# Design review: a nanobody against TusD

The nanobody covers a surface of TusD where a helix near the C-terminus lies beside several β-strands and their adjoining loops. Leucine and aromatic side chains make up much of this patch, alongside polar and charged ones. The target is the sulfurtransferase complex subunit TusD from the Alteromonas/Salinimonas group, and the sequence shown may be one domain of it.

Target sequence: MATYSVLVTTSPFDSSNARRAISFCTSAIELGDKIQQIFFYQAGVYHANALINPTNDEYNPYFQWCEIHQSAATRLWVCVTAAAKRGIMSKHEAAIAEKTQHNVVFPFEQVGLGEFFTELHQCDRLVQF

Starting nanobody (VHH): DVQLVESGGGLVQPGGSLRLSCAASGFTVNEYIMGWFRQAPGKEREFIGAIIRGVDMTWYAYSEKGRFTISRDNSKNTLYLQMNSLRPEDTAVYYCAASRSESVKPEAFGYWGQGTLVTVSS

Folding the sequences together gives this model.
């Protein structure tokens, strides 16, 4: 059994990276490996936007991440500072920034780089998308 | 084929600064988890910090307390260690290294340079 941290730094719709990341996580879980965390950073923070609304015939990474969490309790962690500068905020973070709108809800959680590196040191491997 | 060459070491007074360079050949530094280590005389090799491939995410051993900064210049295929507020206990041979795997754990680093000596004394 291998343990992974998955770092997602690319946006959900501008490349095949979202599908590749989701496929990796799904396959690893099916093989009995553990995804310790999925950490969204840089442009990857856009994956956590609950307002994502592709057309009916487009791949929707948001629903796929939610399914991964639901099936394996996998952590969906979003870098709080990278997200905030890009307008991606939980209710809590929006309140701190004196905003009334938010677009990050459970199962995505906003955390810092400290949490990322703490969990990374517990893992056998880091995989990046 | 794979080679890492550190440079920039030398003699510096306490409180001074040095910038170490690690020039790579045979591979691209941006495609590896890269790190800096040091070894003082009579001591075991000590992890300083690392930089994640493809992004400017850095991780430092707790003991450095913000005096050292790791950076990368992809156009020169070079890794840097900026050292400020140097102290006599920073005297060591400094090594850059690349991880053999997708791990940031110190034991996963397997490609090493030959080191550059930094001496901090008055």
């Amino acid at each position: 059994m291998a343990t992974y941290s998955v770092l997602v730094t690319t946006s959900p719709f501008d490349s095949s990276n979202a599908r590749r990341a989701i496929s990796f996580c799904t396959s690893a879980i099916e093989l009995g490996d553990k995804i310790q965390q999925i950490f969204f950073y840089q442009a990857g923070v856009y994956h956590a936007n609950a307002l994502i609304n592709p057309t009916n015939d487009e791949y929707n990474p948001y629903f796929q991440w939610c399914e991964i969490h639901q099936s394996a309790a996998t952590r969906l962690w979003v870098c709080v500072t990278a997200a905030a500068k890009r307008g991606i905020m939980s209710k809590h973070e929006a309140a701190i920034a004196e905003k009334t709108q938010h677009n990050v809800v459970f199962p995505f959680e906003q955390v810092g780089l400290g949490e990322f590196f703490t969990e990374l040191h517990q893992c056998d491997r880091l995989v990046q998308f | 084929d794979v080679q890492l060459v550190e440079s920039g070491g030398g003699l510096v007074q306490p409180g001074g600064s040095l910038r170490l360079s690690c020039a790579a050949s045979g591979f691209t530094v941006n495609e590896y988890i890269m790190g800096w280590f040091r070894q003082a005389p009579g001591k075991e090799r000590e992890f300083i910090g690392a930089i994640i491939r493809g992004v400017d995410m850095t991780w430092y051993a707790y003991s450095e307390k913000g005096r050292f900064t790791i950076s990368r210049d992809n156009s020169k295929n070079t890794l840097y260690l900026q050292m400020n507020s140097l102290r006599p206990e920073d005297t060591a041979v400094y090594y850059c290294a690349a991880s053999r795997s997708e791990s940031v754990k110190p034991e996963a680093f397997g490609y090493w340079g030959q080191g550059t000596l930094v001496t901090v004394s008055s």

All structures and binding changes here are computational predictions, not experimental observations. Residues are numbered sequentially along each chain, without an antibody numbering scheme. Each candidate is compared with its parent, the best design up to that point, and its mutations carry forward only if it ranks higher.

## CDR2 at the hydrophobic patch, with CDR3 alongside

The first candidate carries M57F. In the starting binder, Met57 of CDR2 rests against target Leu7, Tyr41, Phe116 and Phe117, bridging the strands and the helix. For this variant, we'd expect binding to be weaker than the parent's. No reliable bound arrangement emerges, so its contacts are unknown. A rigid ring may fit poorly where flexible methionine can bend around its neighbours.

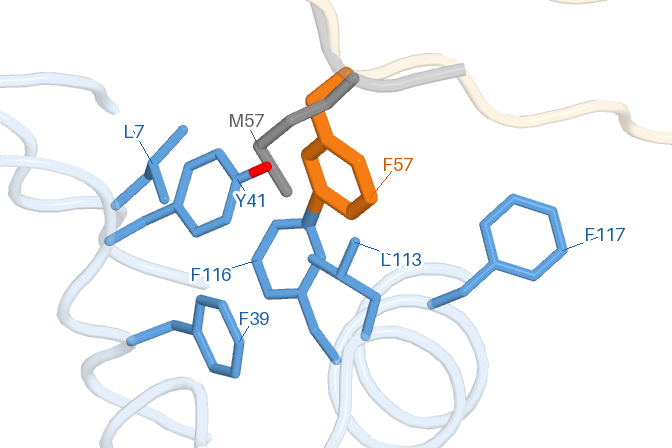
M57F near target Leu7, Tyr41, Phe116 and Phe117, with the old side chain in gray, the new one in orange and target residues in blue. In every panel, a dashed line is a polar contact in that particular model; a bond that most other predictions lack is treated as absent in the text.

M57L+K105L changes the same methionine together with CDR3 Lys105, which only grazes target His121, Cys123 and Asp124. With both introduced, the predicted affinity falls. The complex is too uncertain to interpret, and the pair does not separate the effect of a branched side chain at 57 from that of losing a positive charge near Asp124.

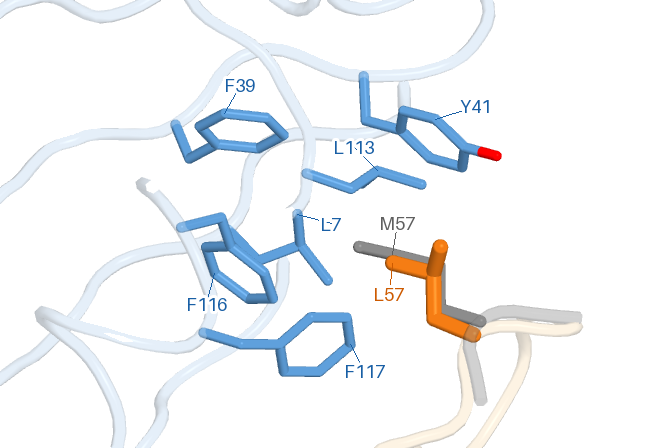
M57L among target Leu7, Tyr41, Leu113, Phe116 and Phe117.

In T58N+E102R, the residues replaced are Thr58, which brushes target Phe117, and CDR3 Glu102, whose backbone hydrogen-bonds to that of target Leu126. The pair yields a binder predicted to grip less firmly than the parent. It has no dependable placement on the target. Arginine could in principle keep a backbone bond, so the parent's contacts do not explain the loss.

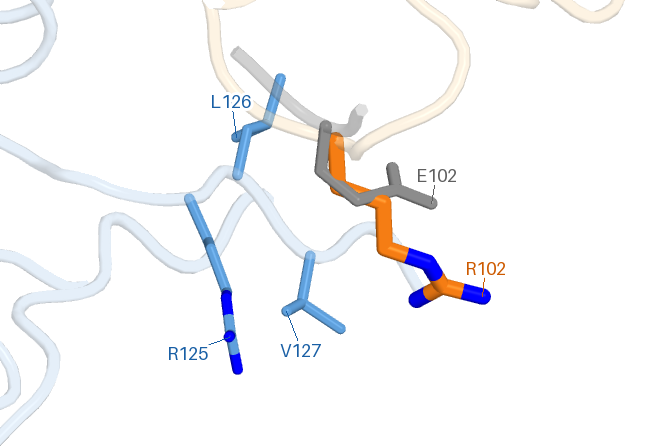
E102R beside target Arg125, Leu126 and Val127.

I52F+V55T alters two aliphatic CDR2 residues: Ile52 lies against target Phe117 and Leu126, and Val55 against target Thr9 and Gln42. We'd expect this candidate to bind more weakly than the parent. Its interface is unresolved. Crowding by the larger ring and a poorly accommodated threonine hydroxyl are both plausible causes.

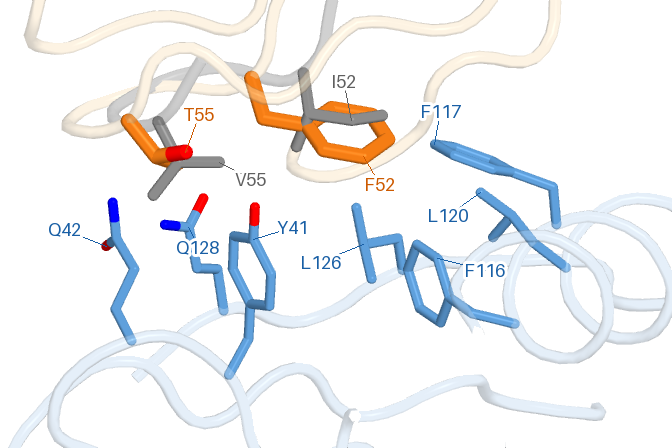
I52F+V55T with target Tyr41, Gln42, Phe117 and Leu126.

## CDR1 and the contacts around the target's C-terminal strand

I33S replaces a CDR1 isoleucine that makes no lasting contact with the target. With serine there, the computed affinity drops, and the binder's position becomes uncertain. Direct contacts offer no explanation, though Ile33 may help support the binding loops.

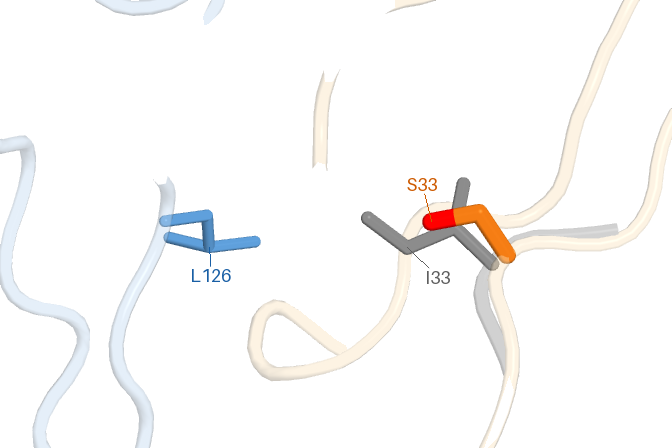
I33S, laid onto the parent's pose, near target Leu126.

I52E+E102D puts an acid in place of Ile52, next to target Phe117 and Leu126, and shortens Glu102, the backbone partner of Leu126. The resulting binder is modelled to hold the target less firmly. No trustworthy structure is available, but burying a carboxylate against nonpolar side chains is usually costly. That makes I52E a reasonable suspect without clearing E102D.

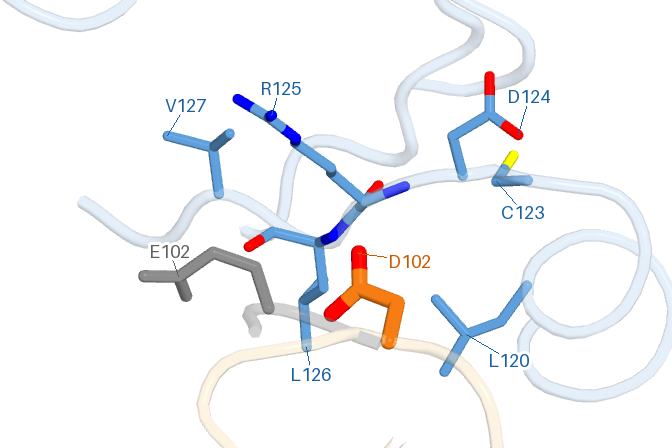
E102D, superimposed on the parent's pose, with target Asp124, Arg125, Leu126 and Val127.

V104T+K105L changes adjacent CDR3 residues. Val104 leans on target Leu120, while Lys105 sits at the fringe of target His121, Cys123 and Asp124. Binding is expected to be weaker than the parent's, and the new contacts cannot be assigned. Threonine adds polarity to a hydrophobic contact and leucine removes a charge near an acid, so either could be responsible.

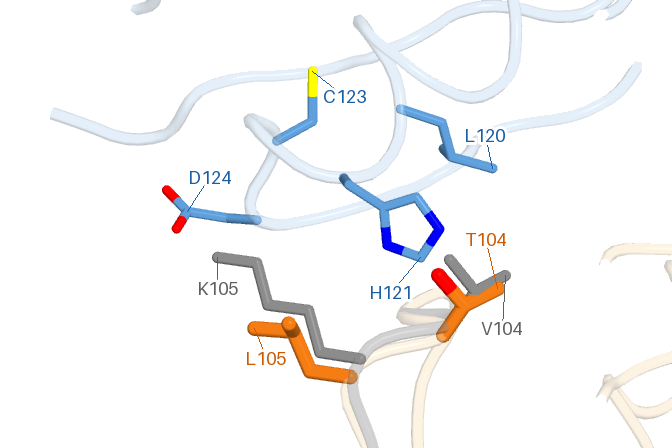
V104T+K105L, laid onto the parent's pose, beside target Leu120, His121, Cys123 and Asp124.

E102V+K105R puts valine at the backbone link to target Leu126 and swaps the lysine near target Asp124 for another basic residue. With these mutations, predicted affinity declines. The binder finds no well-defined position. Keeping a positive charge at 105 is evidently not enough in this pair, although neither mutation can be singled out.

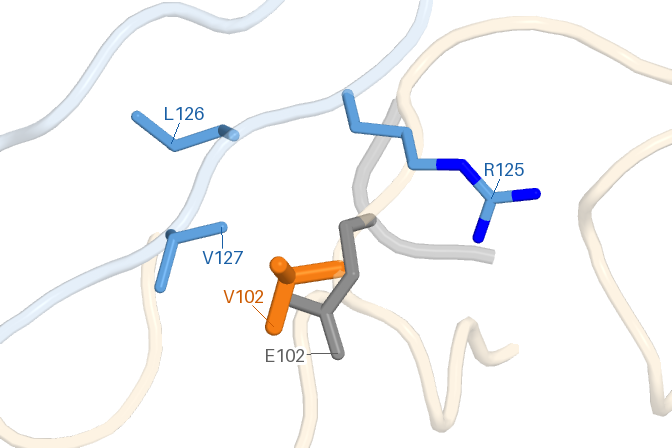
E102V next to target Arg125, Leu126 and Val127.

R53G+E102R removes the side chain of CDR2 Arg53, which lies against target Gln128 and also bonds to it through the backbone, and reverses the charge of Glu102 opposite target Leu126. This yields a binder predicted to grip about as firmly as the parent, which stays in place. Both backbone bonds survive. Gly53 loses the packing against Gln128, but Arg102 adds a hydrogen bond to that residue, and binder Ile52 gains contact with target Phe116. The gains may roughly offset the loss.

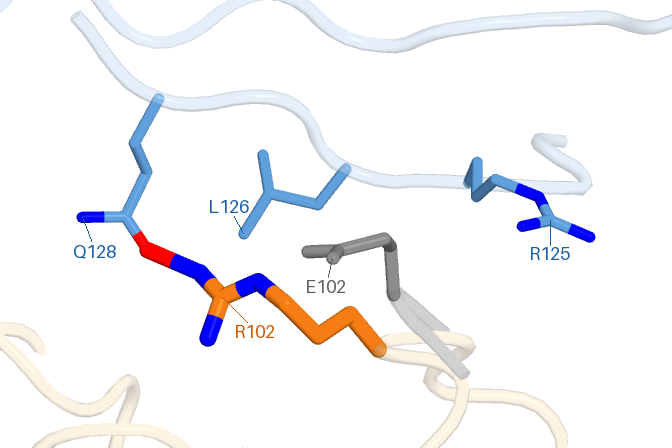
E102R with target Arg125, Leu126 and Gln128.

E102F changes only the glutamate that pairs with the backbone of target Leu126. For this variant, we'd expect weaker binding than the parent's. No convincing complex forms in the prediction. The side chain at 102 thus seems to matter even though the bond uses the main chain, perhaps by influencing the shape of CDR3.

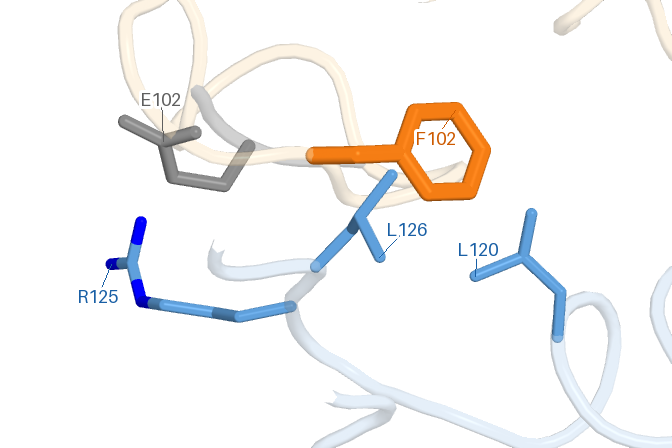
E102F near target Leu120, Arg125 and Leu126.

R53Y exchanges the arginine lying along target Gln128 for an aromatic residue. With tyrosine introduced, the modelled affinity falls, and the bound geometry is unclear. A stiff ring may be harder to accommodate beside the backbone hydrogen bond than a flexible chain or no side chain at all.

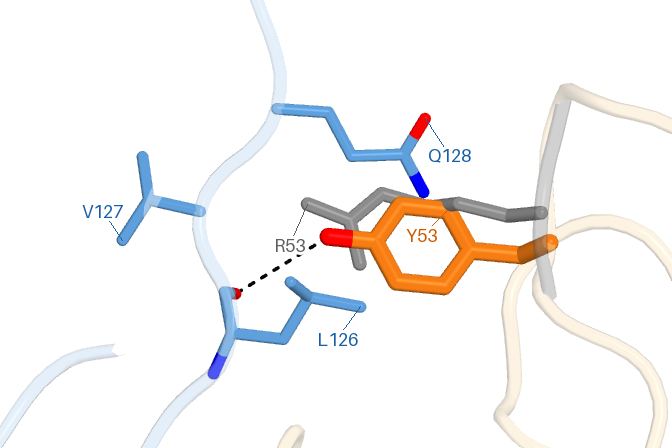
R53Y alongside target Leu126, Val127 and Gln128.

## CDR2 between the target's loops and helix

V55L+K105T enlarges the valine that meets target Thr9 and Gln42 and replaces the lysine skimming target His121, Cys123 and Asp124. The pair gives a binder with a looser predicted grip than the parent's. Its contacts cannot be read reliably. Leucine may be too long for the space by the loops, or the missing charge may matter.

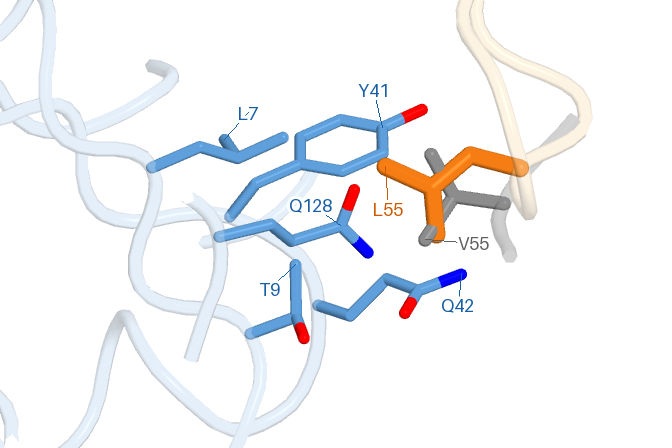
V55L among target Leu7, Thr9, Tyr41 and Gln42.

M57L+T58S changes Met57, set against target Leu7, Tyr41, Phe116 and Phe117, and trims a methyl group from Thr58, at the edge of Phe117. We'd expect binding to be stronger than the parent's, and this candidate becomes the new parent. Leu57 contacts target Tyr41 and Leu113, while Ser58 still only brushes Phe117. Elsewhere, binder Ile52 reaches target Phe116, and binder Ser103 hydrogen-bonds to the backbone of target Asp124, suggesting a small resettling of the interface. Since M57L also appears in a weaker candidate with K105L, the accompanying mutation matters, and leucine cannot take the credit alone.

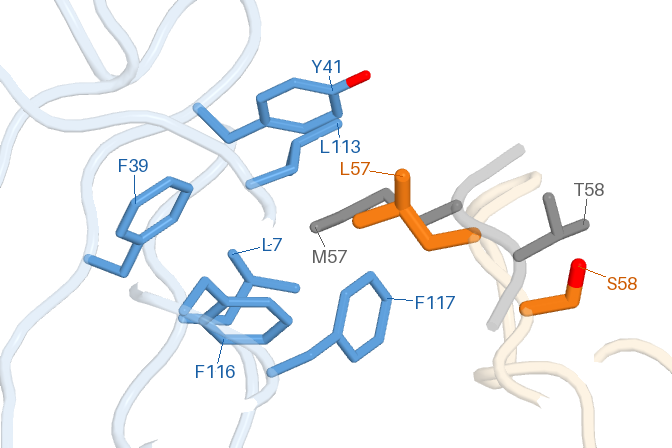
M57L+T58S with target Tyr41, Leu113, Phe116 and Phe117.

L57V+S103Y shortens the leucine touching target Tyr41 and Leu113 and puts a large ring in place of the serine bonded to target Asp124. With both introduced, predicted affinity falls sharply, and no credible binding mode remains. Valine may not reach across the patch, and tyrosine is unlikely to reproduce serine's short-range bond, but their shares of the loss are unknown.

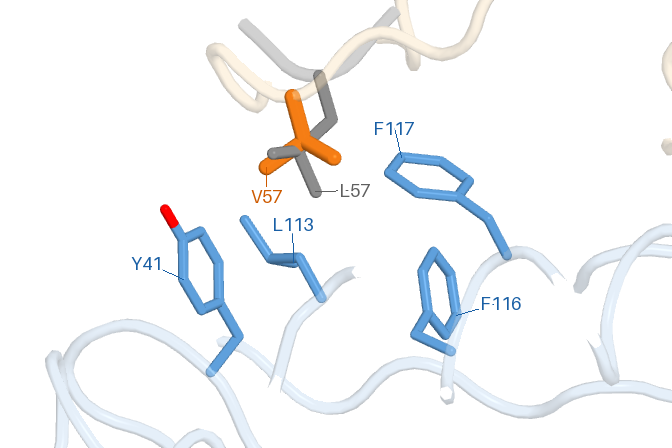
L57V facing target Tyr41, Leu113, Phe116 and Phe117.

W59G removes the whole side chain of CDR2 Trp59, which rests on Phe117 and His121 of the target helix. It yields a binder predicted to grip more firmly than the parent, and it is carried forward with M57L+T58S. Gly59 hardly reaches Phe117, but binder Leu57 now also meets target Leu7 and Phe116. Binder Ile52 loses its contact with Phe116, and the bond from Ser103 to target Asp124 disappears. The bulky indole may have kept CDR2 from seating closely, or glycine may allow a more suitable backbone shape. A residue can touch the target and still limit the overall fit.

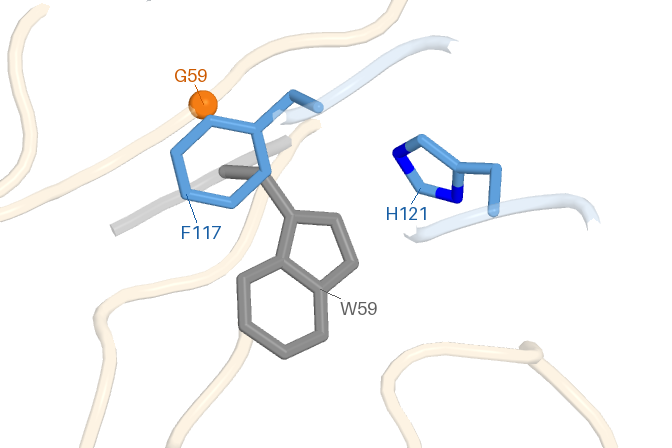
W59G beside target Phe117 and His121.

A50V+L57M enlarges Ala50, which just grazes target Phe117, and returns methionine to a position where leucine now contacts target Leu7, Tyr41, Leu113, Phe116 and Phe117. Expected binding is stronger than the parent's, so this candidate takes over as parent. Val50 presses against Phe117, and Met57 keeps the same partners as leucine. Binder Ile52 shifts from Phe117 to Phe116, while framework Tyr60 gains contact with target Gly114 and Phe117. Fuller nonpolar packing around the helix is a likely reason, though neither mutation is tested alone.

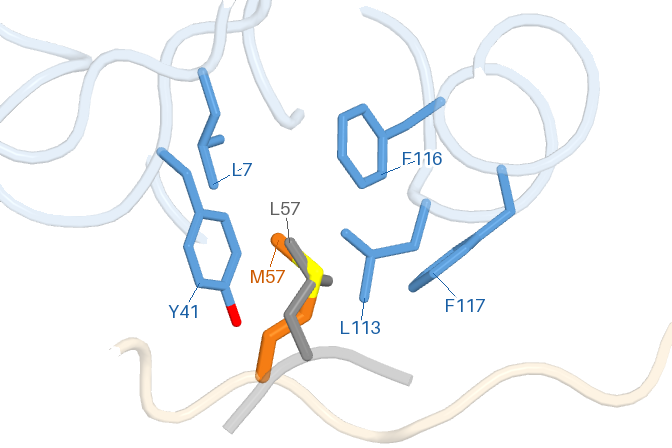
L57M among target Leu7, Tyr41, Leu113, Phe116 and Phe117.

M57Y places a phenol ring where methionine spans target Leu7, Tyr41, Leu113, Phe116 and Phe117. With tyrosine introduced, the computed affinity drops steeply. The binder can no longer be placed with confidence. Together with M57F, this suggests that the site accommodates aromatic rings poorly, and burying a hydroxyl could add to the cost.

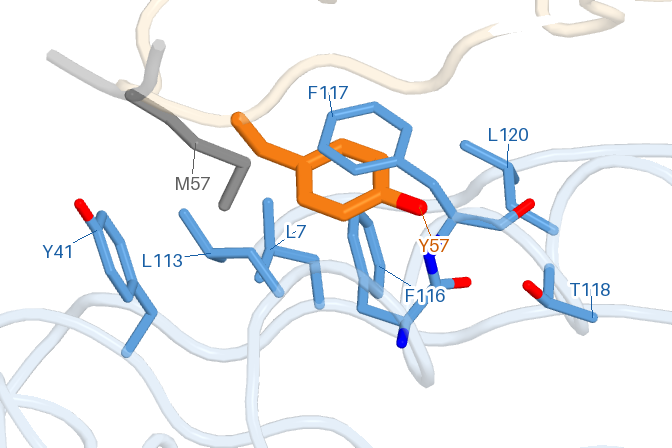
M57Y, overlaid on the parent's pose, with target Leu7, Tyr41, Leu113, Phe116 and Phe117.

I52V+V55T shortens Ile52, which contacts target Phe116 and Leu126, and adds polarity at Val55, now against target Thr9, Tyr41 and Gln42. This yields a binder predicted to grip less firmly, so the parent is kept. Val52 retains Leu126 but trades Phe116 for Phe117, and Thr55 only skims target Leu7 and Gln128. Binder Asp56 gains a hydrogen bond to target Tyr41, and Met57 reaches target Phe39. However, framework Tyr60 leaves target Gly114 and Phe117, and framework Tyr62 loses its bond to the Phe117 backbone. The binder appears to shift toward the strands at the expense of its hold on the helix.

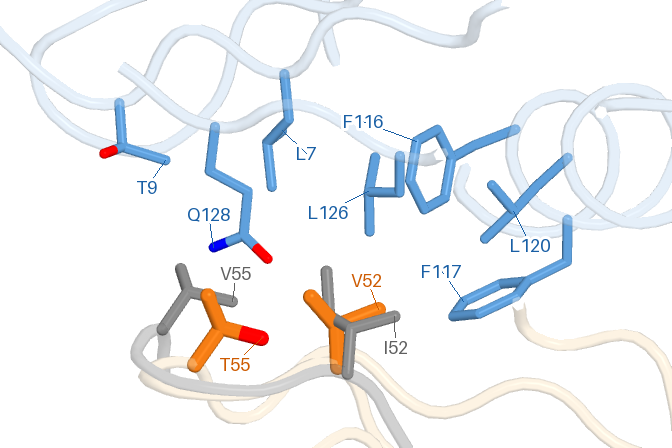
I52V+V55T with target Leu7, Thr9, Phe116, Phe117, Leu126 and Gln128.

## The interface as a whole

The best design is the A50V+L57M candidate. Because position 57 is methionine again, it differs from the start by A50V+T58S+W59G. It is predicted to bind far more strongly than the start, and its interface is modelled with confidence.

Final nanobody: DVQLVESGGGLVQPGGSLRLSCAASGFTVNEYIMGWFRQAPGKEREFIGVIIRGVDMSGYAYSEKGRFTISRDNSKNTLYLQMNSLRPEDTAVYYCAASRSESVKPEAFGYWGQGTLVTVSS

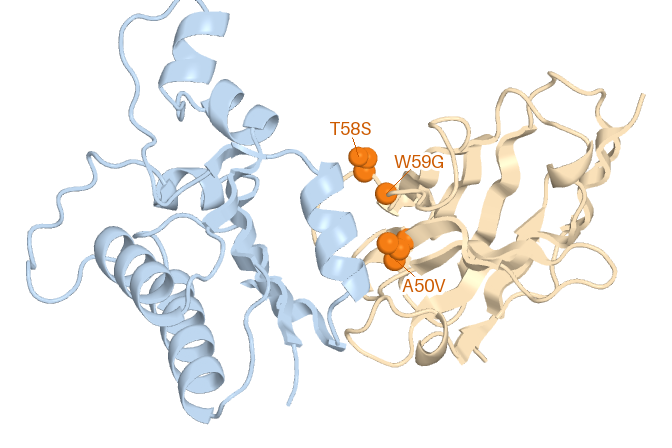
The whole final complex, with the target in pale blue, the binder in pale orange and the side chains that differ from the start as orange spheres.

The predictions favor a binder that covers the target's hydrophobic patch with medium-sized, nonaromatic CDR2 side chains. Met57 is central, spanning target Leu7, Tyr41, Leu113, Phe116 and Phe117, and leucine can serve there in some combinations. Around it, Val50 meets target Phe117, Ile52 bridges target Phe116 and Leu126, and Val55 fits against target Thr9, Tyr41 and Gln42. Glycine is preferred to tryptophan at 59, while Ser58 and Val50 have support only from paired mutations. Aromatic contact with the target helix comes from the framework, with Phe47 on His121, Tyr60 on Gly114 and Phe117, and Tyr62 on Phe117 and His121.

Polar contacts border this core. The backbones of binder Arg53, Asp56 and Glu102 hydrogen-bond to target Gln128, Tyr41 and Leu126, respectively. In CDR3, Val104 supplies a nonpolar contact with target Leu120, and Lys105 forms a salt bridge with target Asp124. Every candidate that replaces this lysine ranks lower, although each also carries a second mutation.

The predictions argue against aromatic rings at binder positions 53, 57 and 102, and against serine in place of Ile33, despite its lack of steady target contact. Less directly, the paired mutations favor keeping isoleucine at 52 and valine at 55 and 104 over the more polar or differently sized replacements tried.